Student: Our target is a bacterial virulence factor, or perhaps one domain of it, and the binder is a small helical protein of 87 residues. These are the starting sequences.
Target: MKKKIIKNKIIVYQAKNGAIELRGDVEKETIWATLDQISRVFGRDKSVISRHLKNIYKEGELNAKATVAKNATVQTEGVRHIERVIEYYNLDAMISVGYRVNSTTATKFRQWATKTLRQQLTLLVAESDPSHKERMIRLTLQLLKK
Starting binder: MSKKIIKKMSKNQRKALKLLKKAKKLVKKAYKKEEGENPELAERIIDLFESLEILFVFIVAQKDDEGAKELIEILEFFIKILEELSQ
How does the starting design sit on the target?

Tutor: Mostly through its third and fourth helices. In helix 3, binder F56 packs on target I95, V60 on target G98 and Y99, and F58 on target I20, V41 and F109. Binder E50 hydrogen-bonds to the backbone of target D25. Helix 4 brings F77, F78 and I81 to greasy target residues such as L121, L124 and L143, while binder E70 and E73 form salt bridges with target R118. Helices 1 and 2 add lighter contacts around target Y99 and E29. Everything we discuss, structures and effects alike, is computed from modelled interfaces; none of it is measured.

Student: Start with K63P, in the loop after helix 3. Does it compromise recognition of the target?

Tutor: No, recognition is predicted to improve, so P63 joins the working design. K63 hydrogen-bonds to target N102 and to the backbone of target V101; P63 only grazes N102. The local contacts therefore don't explain the gain. Elsewhere, binder K24 and K28 now form salt bridges with target E29, and those opposite charges may contribute.

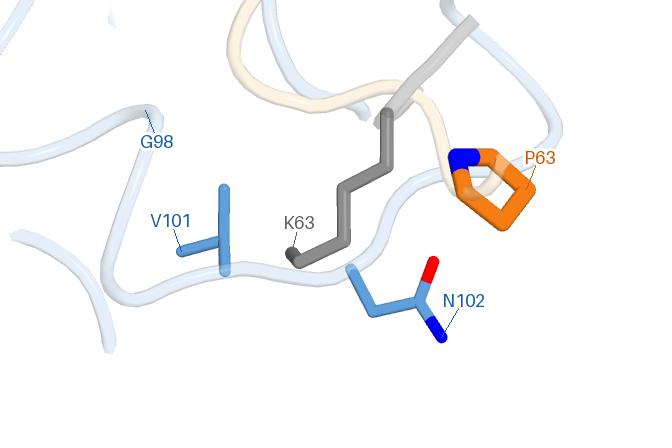
K63P in close-up, with the old side chain gray, the new one orange and target residues G98, V101 and N102 blue. The close-ups each come from a single predicted structure, whose polar contacts are dashed; only those that persist from model to model count as bonds in the text.

Student: Next is K32R, in helix 2. Does it make the binder–target association less stable?

Tutor: No, predicted stability is about the same, and K32 stays in the working design. Neither lysine nor arginine makes a steady target contact here. Both are also positively charged, so a neutral result is unsurprising.

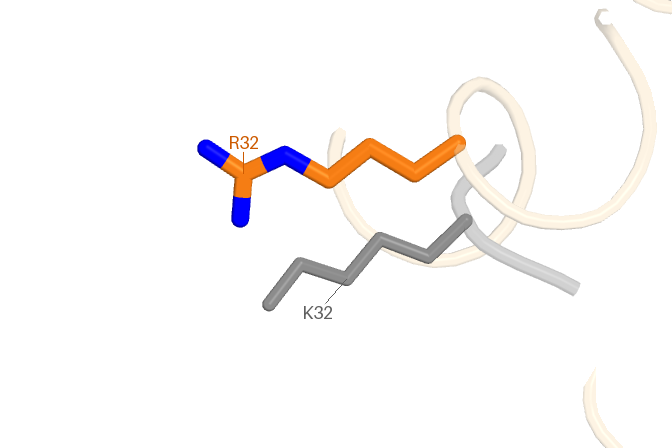
K32R in close-up, where no target residue is close enough to be drawn.

Student: Now a double variant: L52M in helix 3 and F78Y in helix 4. Would you expect the pair to help this binder engage the target?

Tutor: No, predicted engagement seems unaffected, and the working design keeps L52 and F78. M52 still packs on target L117 and also reaches L121. Y78 packs on target L121 and L124, just as F78 does. Both swaps probably preserve enough nonpolar surface to hold these contacts.

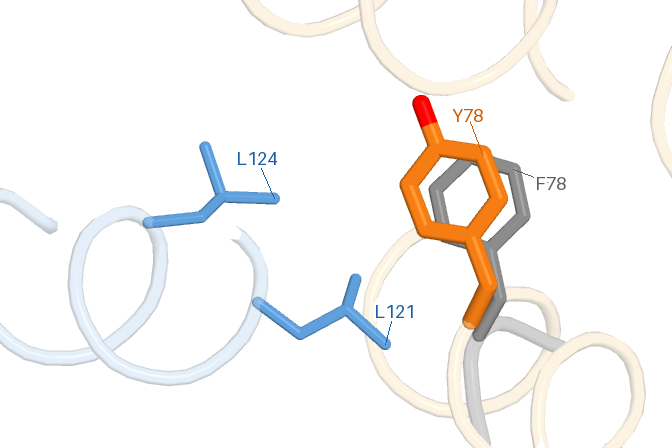
F78Y in close-up, with target residues L121 and L124.

Student: The next variant combines K32R with two helix 3 mutations, D47Q and L48I. Should I expect a boost in binding?

Tutor: Yes, a boost is predicted, and all three mutations are carried forward. R32 still has no steady target contact, and K32R alone is neutral on this same background. D47 has no steady contact in the working design, while Q47 lightly touches target Q120. I48 keeps L48's packing on target Q120, L121 and L124. Losing a negative charge at 47 may matter, but D47Q and L48I aren't separated, so neither earns the credit.

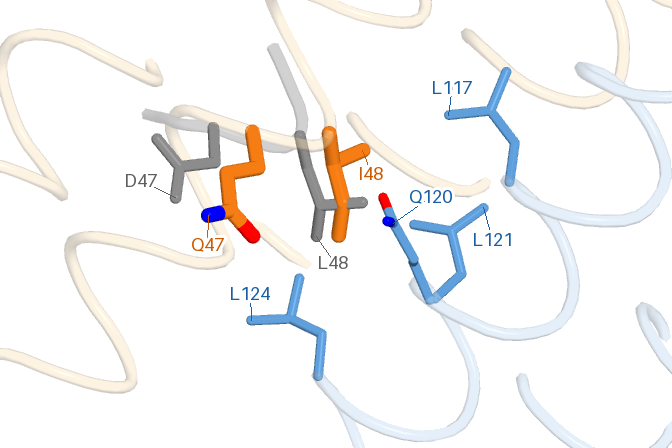
L48I and D47Q in close-up, with target residues L117, Q120, L121 and L124.

Student: What about R32K together with I48V? Does that compromise recognition?

Tutor: No, recognition is predicted to be unaffected, so R32 and I48 remain. K32 is as free of steady target contacts as R32. V48 still packs on target Q120 and L121, but gives up L124 and gains L117. Valine is smaller than isoleucine yet still nonpolar, which may be enough for this patch.

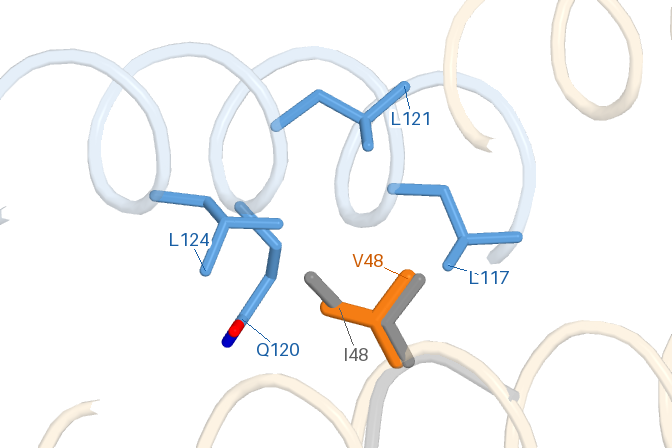
I48V in close-up, with target residues L117, Q120, L121 and L124.

Student: Let's move along helix 3 to E50L and I59V. Does this pair make the association less stable?

Tutor: No, it is predicted to become more stable, and both mutations enter the working design. E50 hydrogen-bonds to the backbone of target D25 and packs on I31. L50 gives up that hydrogen bond but packs on target G24, E29, T30 and I31. V59 touches target R110 more lightly than I59 does. The wider nonpolar contact at 50 is a plausible source of the gain, though the two mutations aren't tested apart.

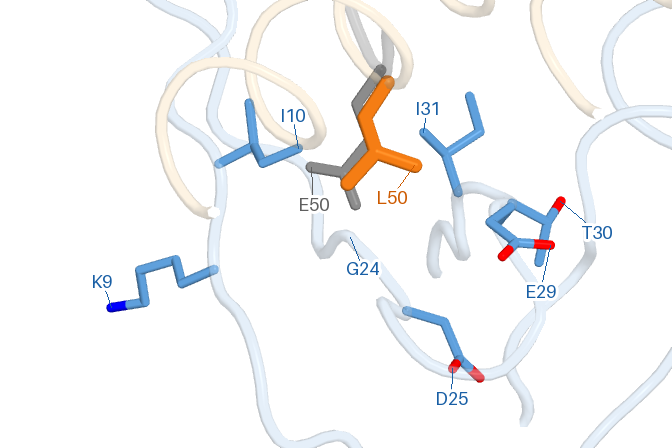
E50L in close-up, with target residues K9, I10, G24, D25, E29, T30 and I31.

Student: F58Q in helix 3 and E84R in helix 4 come next. Would you expect them to help engagement?

Tutor: No, predicted engagement is about the same, and the working design keeps F58 and E84. F58 packs on target V41, A106, F109, R110 and A113. Q58 holds on to A106 and F109 and hydrogen-bonds to the backbone of target V41. Meanwhile R84 loses E84's salt bridge with target R135, as expected when two positive charges face each other. Perhaps the new hydrogen bond offsets some lost packing, but the pair can't show what each mutation does alone.

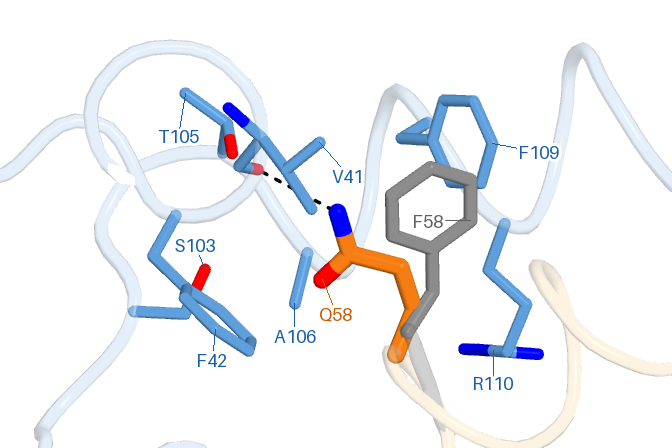
F58Q in close-up, with target residues V41, F42, S103, T105, A106, F109 and R110.

Student: Q62S is a single mutation in the loop after helix 3. Should I expect it to boost binding?

Tutor: No, expect no real change in predicted binding; Q62 stays. Q62 packs on target T107, whereas S62 hydrogen-bonds to target T107 and R110. Serine is shorter but still polar, so it may simply exchange one modest set of contacts for another.

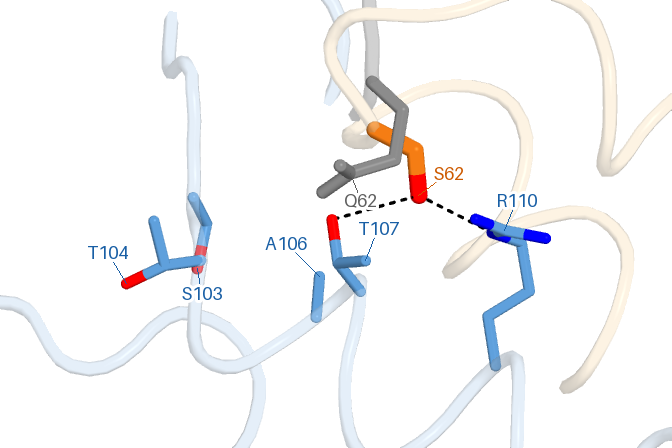
Q62S in close-up, with target residues S103, T104, A106, T107 and R110.

Student: The next variant has three mutations: F49R and L50M in helix 3, and L85V in helix 4. Does it compromise recognition?

Tutor: No, predicted recognition is unaffected, and the working design doesn't change. F49 packs on target E29, while R49 lightly touches D25, V26 and E29. M50 packs on target I11, G24, V26 and I31, so it remains well buried in contacts. V85 loses L85's packing on target M136. Methionine is also large and nonpolar, which may be why position 50 copes, although the other two mutations could mask an effect.

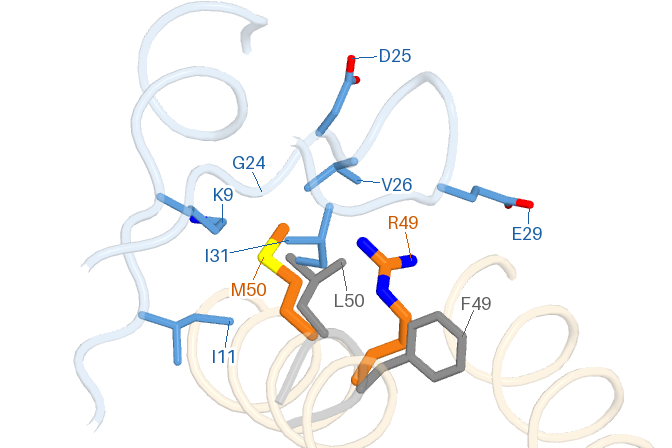
L50M and F49R in close-up, with target residues K9, I11, G24, D25, V26, E29 and I31.

Student: Now K8R in helix 1 with P63L in the loop. Does this make the association less stable?

Tutor: No, predicted stability is about the same, so K8 and P63 are kept. R8 packs on target Y99 just as K8 does. P63 barely meets target N102, and L63 barely meets Y99. Arginine keeps lysine's positive charge and L63 gains little contact, so little seems to change overall.

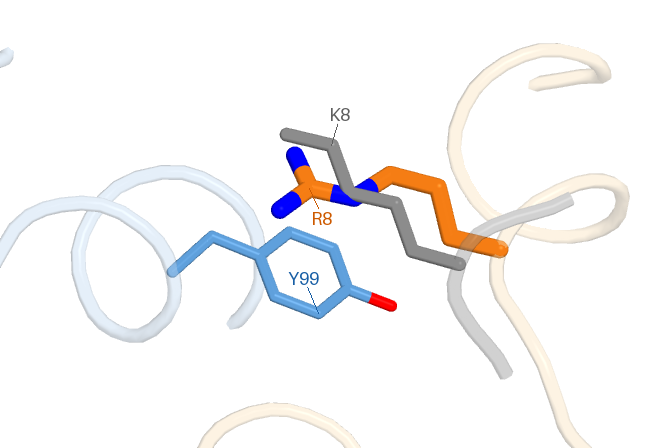
K8R in close-up, with target residue Y99.

Student: Back to helix 3 for R44L and I54A. Would you expect them to help the binder engage the target?

Tutor: Yes, they are predicted to help, and both are carried forward. L44 keeps R44's packing on target L123 and L124 but loses the salt bridge with target E127. A54 packs on target V12, where I54 packs on L22 and I31. A nonpolar side chain plausibly suits the two leucines better than a charged one, but R44L and I54A share the credit.

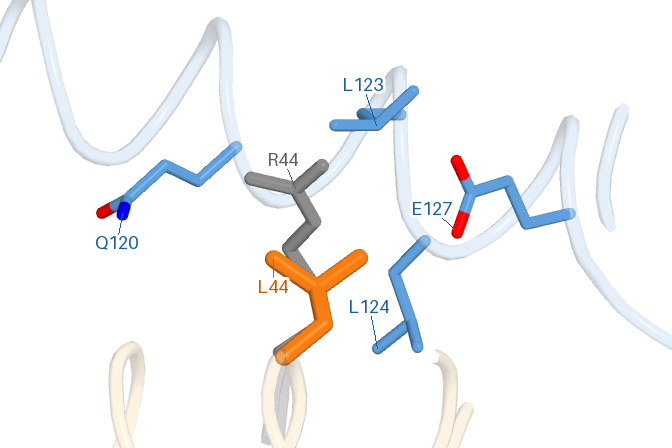
R44L in close-up, with target residues Q120, L123, L124 and E127.

Student: Q62M in the loop and G67Y in helix 4 are next. Should I expect a boost?

Tutor: No, expect a large decline in predicted binding; Q62 and G67 stay. Q62 hydrogen-bonds to target T107, R110 and the backbone of A106. M62 still packs on A106 and R110 but makes none of those hydrogen bonds, since its side chain is nonpolar. Y67 does pack on target R110, where G67 barely touches it. Losing polar contacts at 62 may hurt, but the bulky tyrosine could be equally to blame.

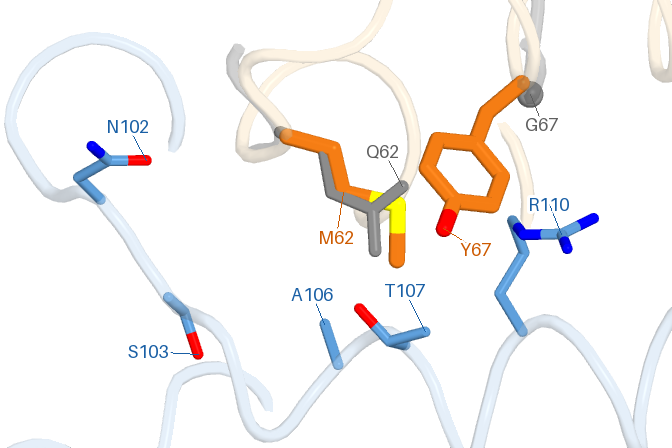
Q62M and G67Y in close-up, with target residues N102, S103, A106, T107 and R110.

Student: How about L50K in helix 3 with E70D in helix 4? Does the pair compromise recognition?

Tutor: Yes, recognition is predicted to be badly compromised, so L50 and E70 stay. L50 packs on target I10, G24, E29, T30 and I31. K50 packs on I11, E29 and I31 and hydrogen-bonds to the backbone of E29. D70 preserves E70's salt bridge with target R110. Placing a charge among nonpolar neighbors is the likelier problem, though E70D isn't tested alone.

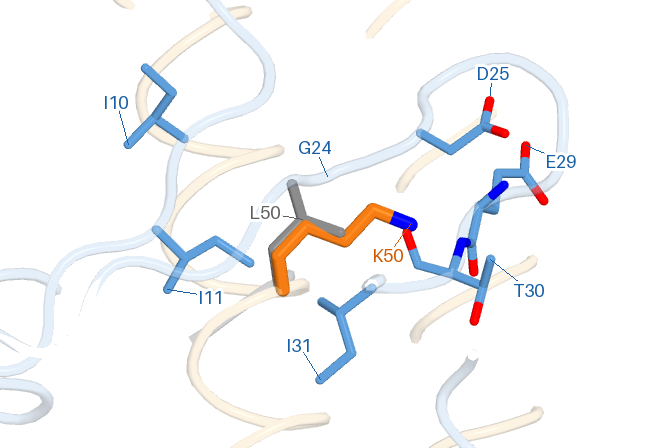
L50K in close-up, with target residues I10, I11, G24, D25, E29, T30 and I31.

Student: E84V, in helix 4, is a single mutation. Does it make the association less stable?

Tutor: No, predicted stability is about the same, and E84 remains. V84 loses the salt bridge with target R135 but still packs on R135 and M136, and adds H132. The retained packing may compensate for the lost charge pairing.

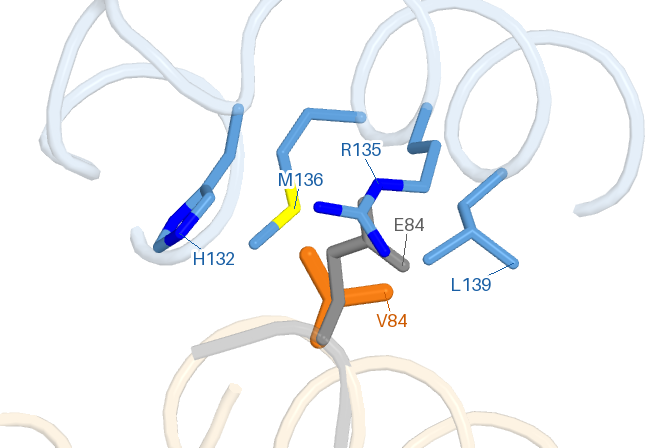
E84V in close-up, with target residues H132, R135, M136 and L139.

Student: Now Q62S on the current working design, which already has L44 and A54. Would you expect it to help engagement?

Tutor: Yes, here it is predicted to help, and S62 is carried forward. On the earlier background the same mutation is neutral. Q62 packs on target A106 and T107 and has several hydrogen bonds; S62 keeps only the one to target R110. Fewer contacts don't explain a gain, so the reason stays open.

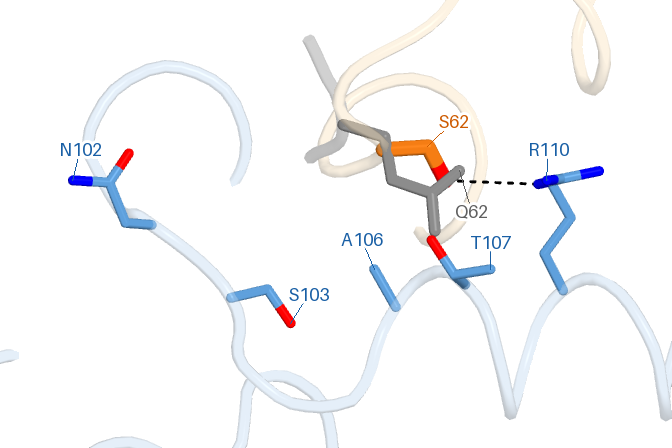
Q62S in close-up on the later working design, with target residues N102, S103, A106, T107 and R110.

Student: G36E in helix 2 and V60Y in helix 3 come together next. Should I expect them to boost binding?

Tutor: No, expect a large decline in predicted binding; G36 and V60 stay. Position 36 has no steady target contact with either residue. Y60 packs on target I95 and Y99, as V60 does, yet binder I5 and M9 lose their packing on target E61 and Y99. Tyrosine's extra size may disturb the fit, but G36E can't be excluded as a cause.

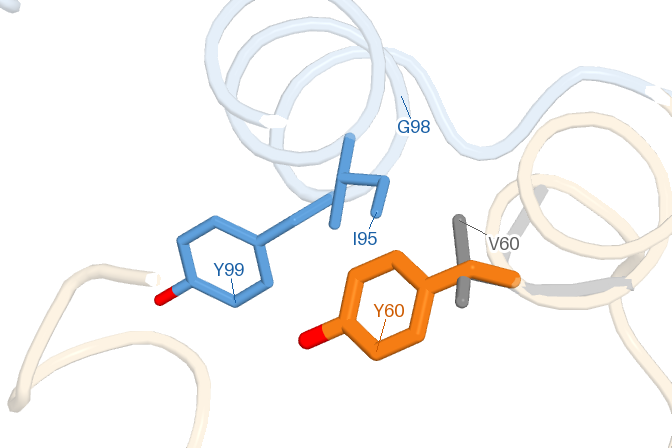
V60Y in close-up, with target residues I95, G98 and Y99.

Student: F56N is a single mutation in helix 3. Does it compromise recognition?

Tutor: Yes, recognition is predicted to be severely compromised, and F56 stays. F56 packs on target I95, while N56 barely reaches it. A small polar side chain is a poor replacement for a large aromatic one against isoleucine, and here no second mutation confuses the picture.

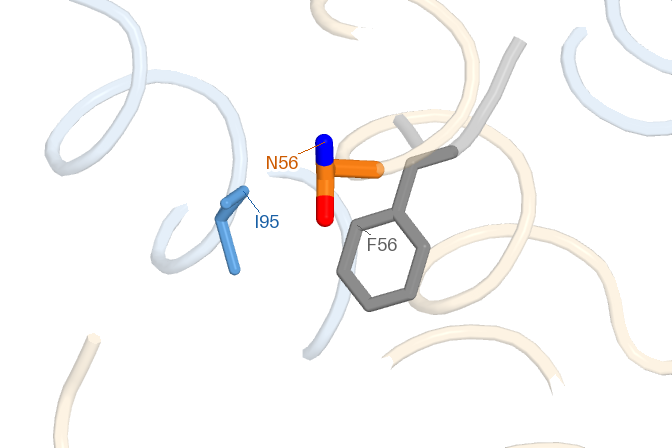
F56N in close-up, with target residue I95.

Student: And E43D with F58G, both in helix 3? Does this variant make the association less stable?

Tutor: Yes, it is predicted to become less stable, so E43 and F58 stay. D43 gains a salt bridge with target K9. F58 packs on target V12, V41, F109, R110 and A113, whereas G58 only brushes A106, F109 and R110. Glycine has no side chain to fill that space, which probably outweighs the new salt bridge, though the mutations come as a pair.

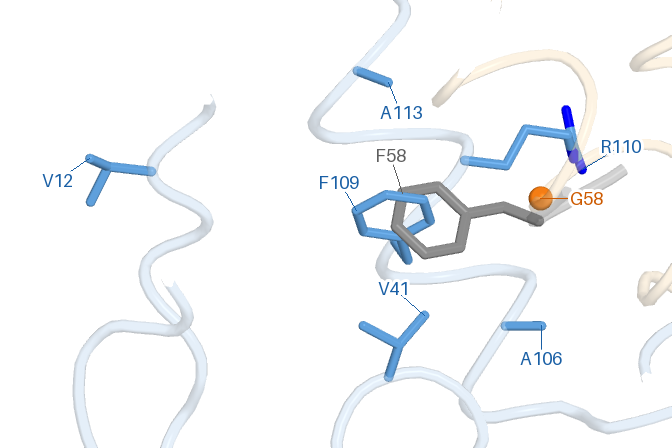
F58G in close-up, with target residues V12, V41, A106, F109, R110 and A113.

Student: So where does the working design end up?

Tutor: The best is the variant that brings in S62 on top of L44 and A54. It is predicted to be far better than the start, and carries K32R, R44L, D47Q, L48I, E50L, I54A, I59V, Q62S and K63P.
Final binder: MSKKIIKKMSKNQRKALKLLKKAKKLVKKAYRKEEGENPELAELIIQIFLSLEALFVFVVASPDDEGAKELIEILEFFIKILEELSQ

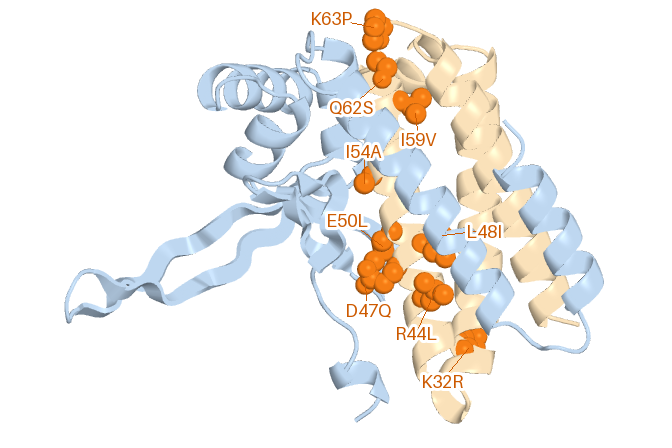
The whole final complex, with the target pale blue, the binder pale orange and the side chains that differ from the start shown as orange spheres.

Student: What does this target want from a binder?

Tutor: The predictions favor a greasy helix 3. The clearest lesson is position 56: keep a large aromatic there for target I95, and avoid a small polar residue. Position 50 favors leucine, tolerates methionine and probably dislikes lysine, facing target G24 and I31. At 48, leucine, isoleucine and valine all keep useful packing near target L121. At 44, leucine suits target L123 and L124, though its gain arrives with I54A.

Position 58 should fill the space near target F109: phenylalanine does so, glutamine is tolerated, and glycine looks poor. Keep valine at 60, beside target I95 and Y99, and be wary of tyrosine. At 62, a small polar serine near target R110 is favored, while methionine is suspect; both warnings come from paired mutations.

In helix 4, keep an aromatic at 78 against target L121 and L124. The salt bridge from 84 to target R135 looks dispensable, since valine alone costs nothing noticeable. In short, the predictions favor matching nonpolar patches with nonpolar side chains first, and not counting on every hydrogen bond or salt bridge to pay its way.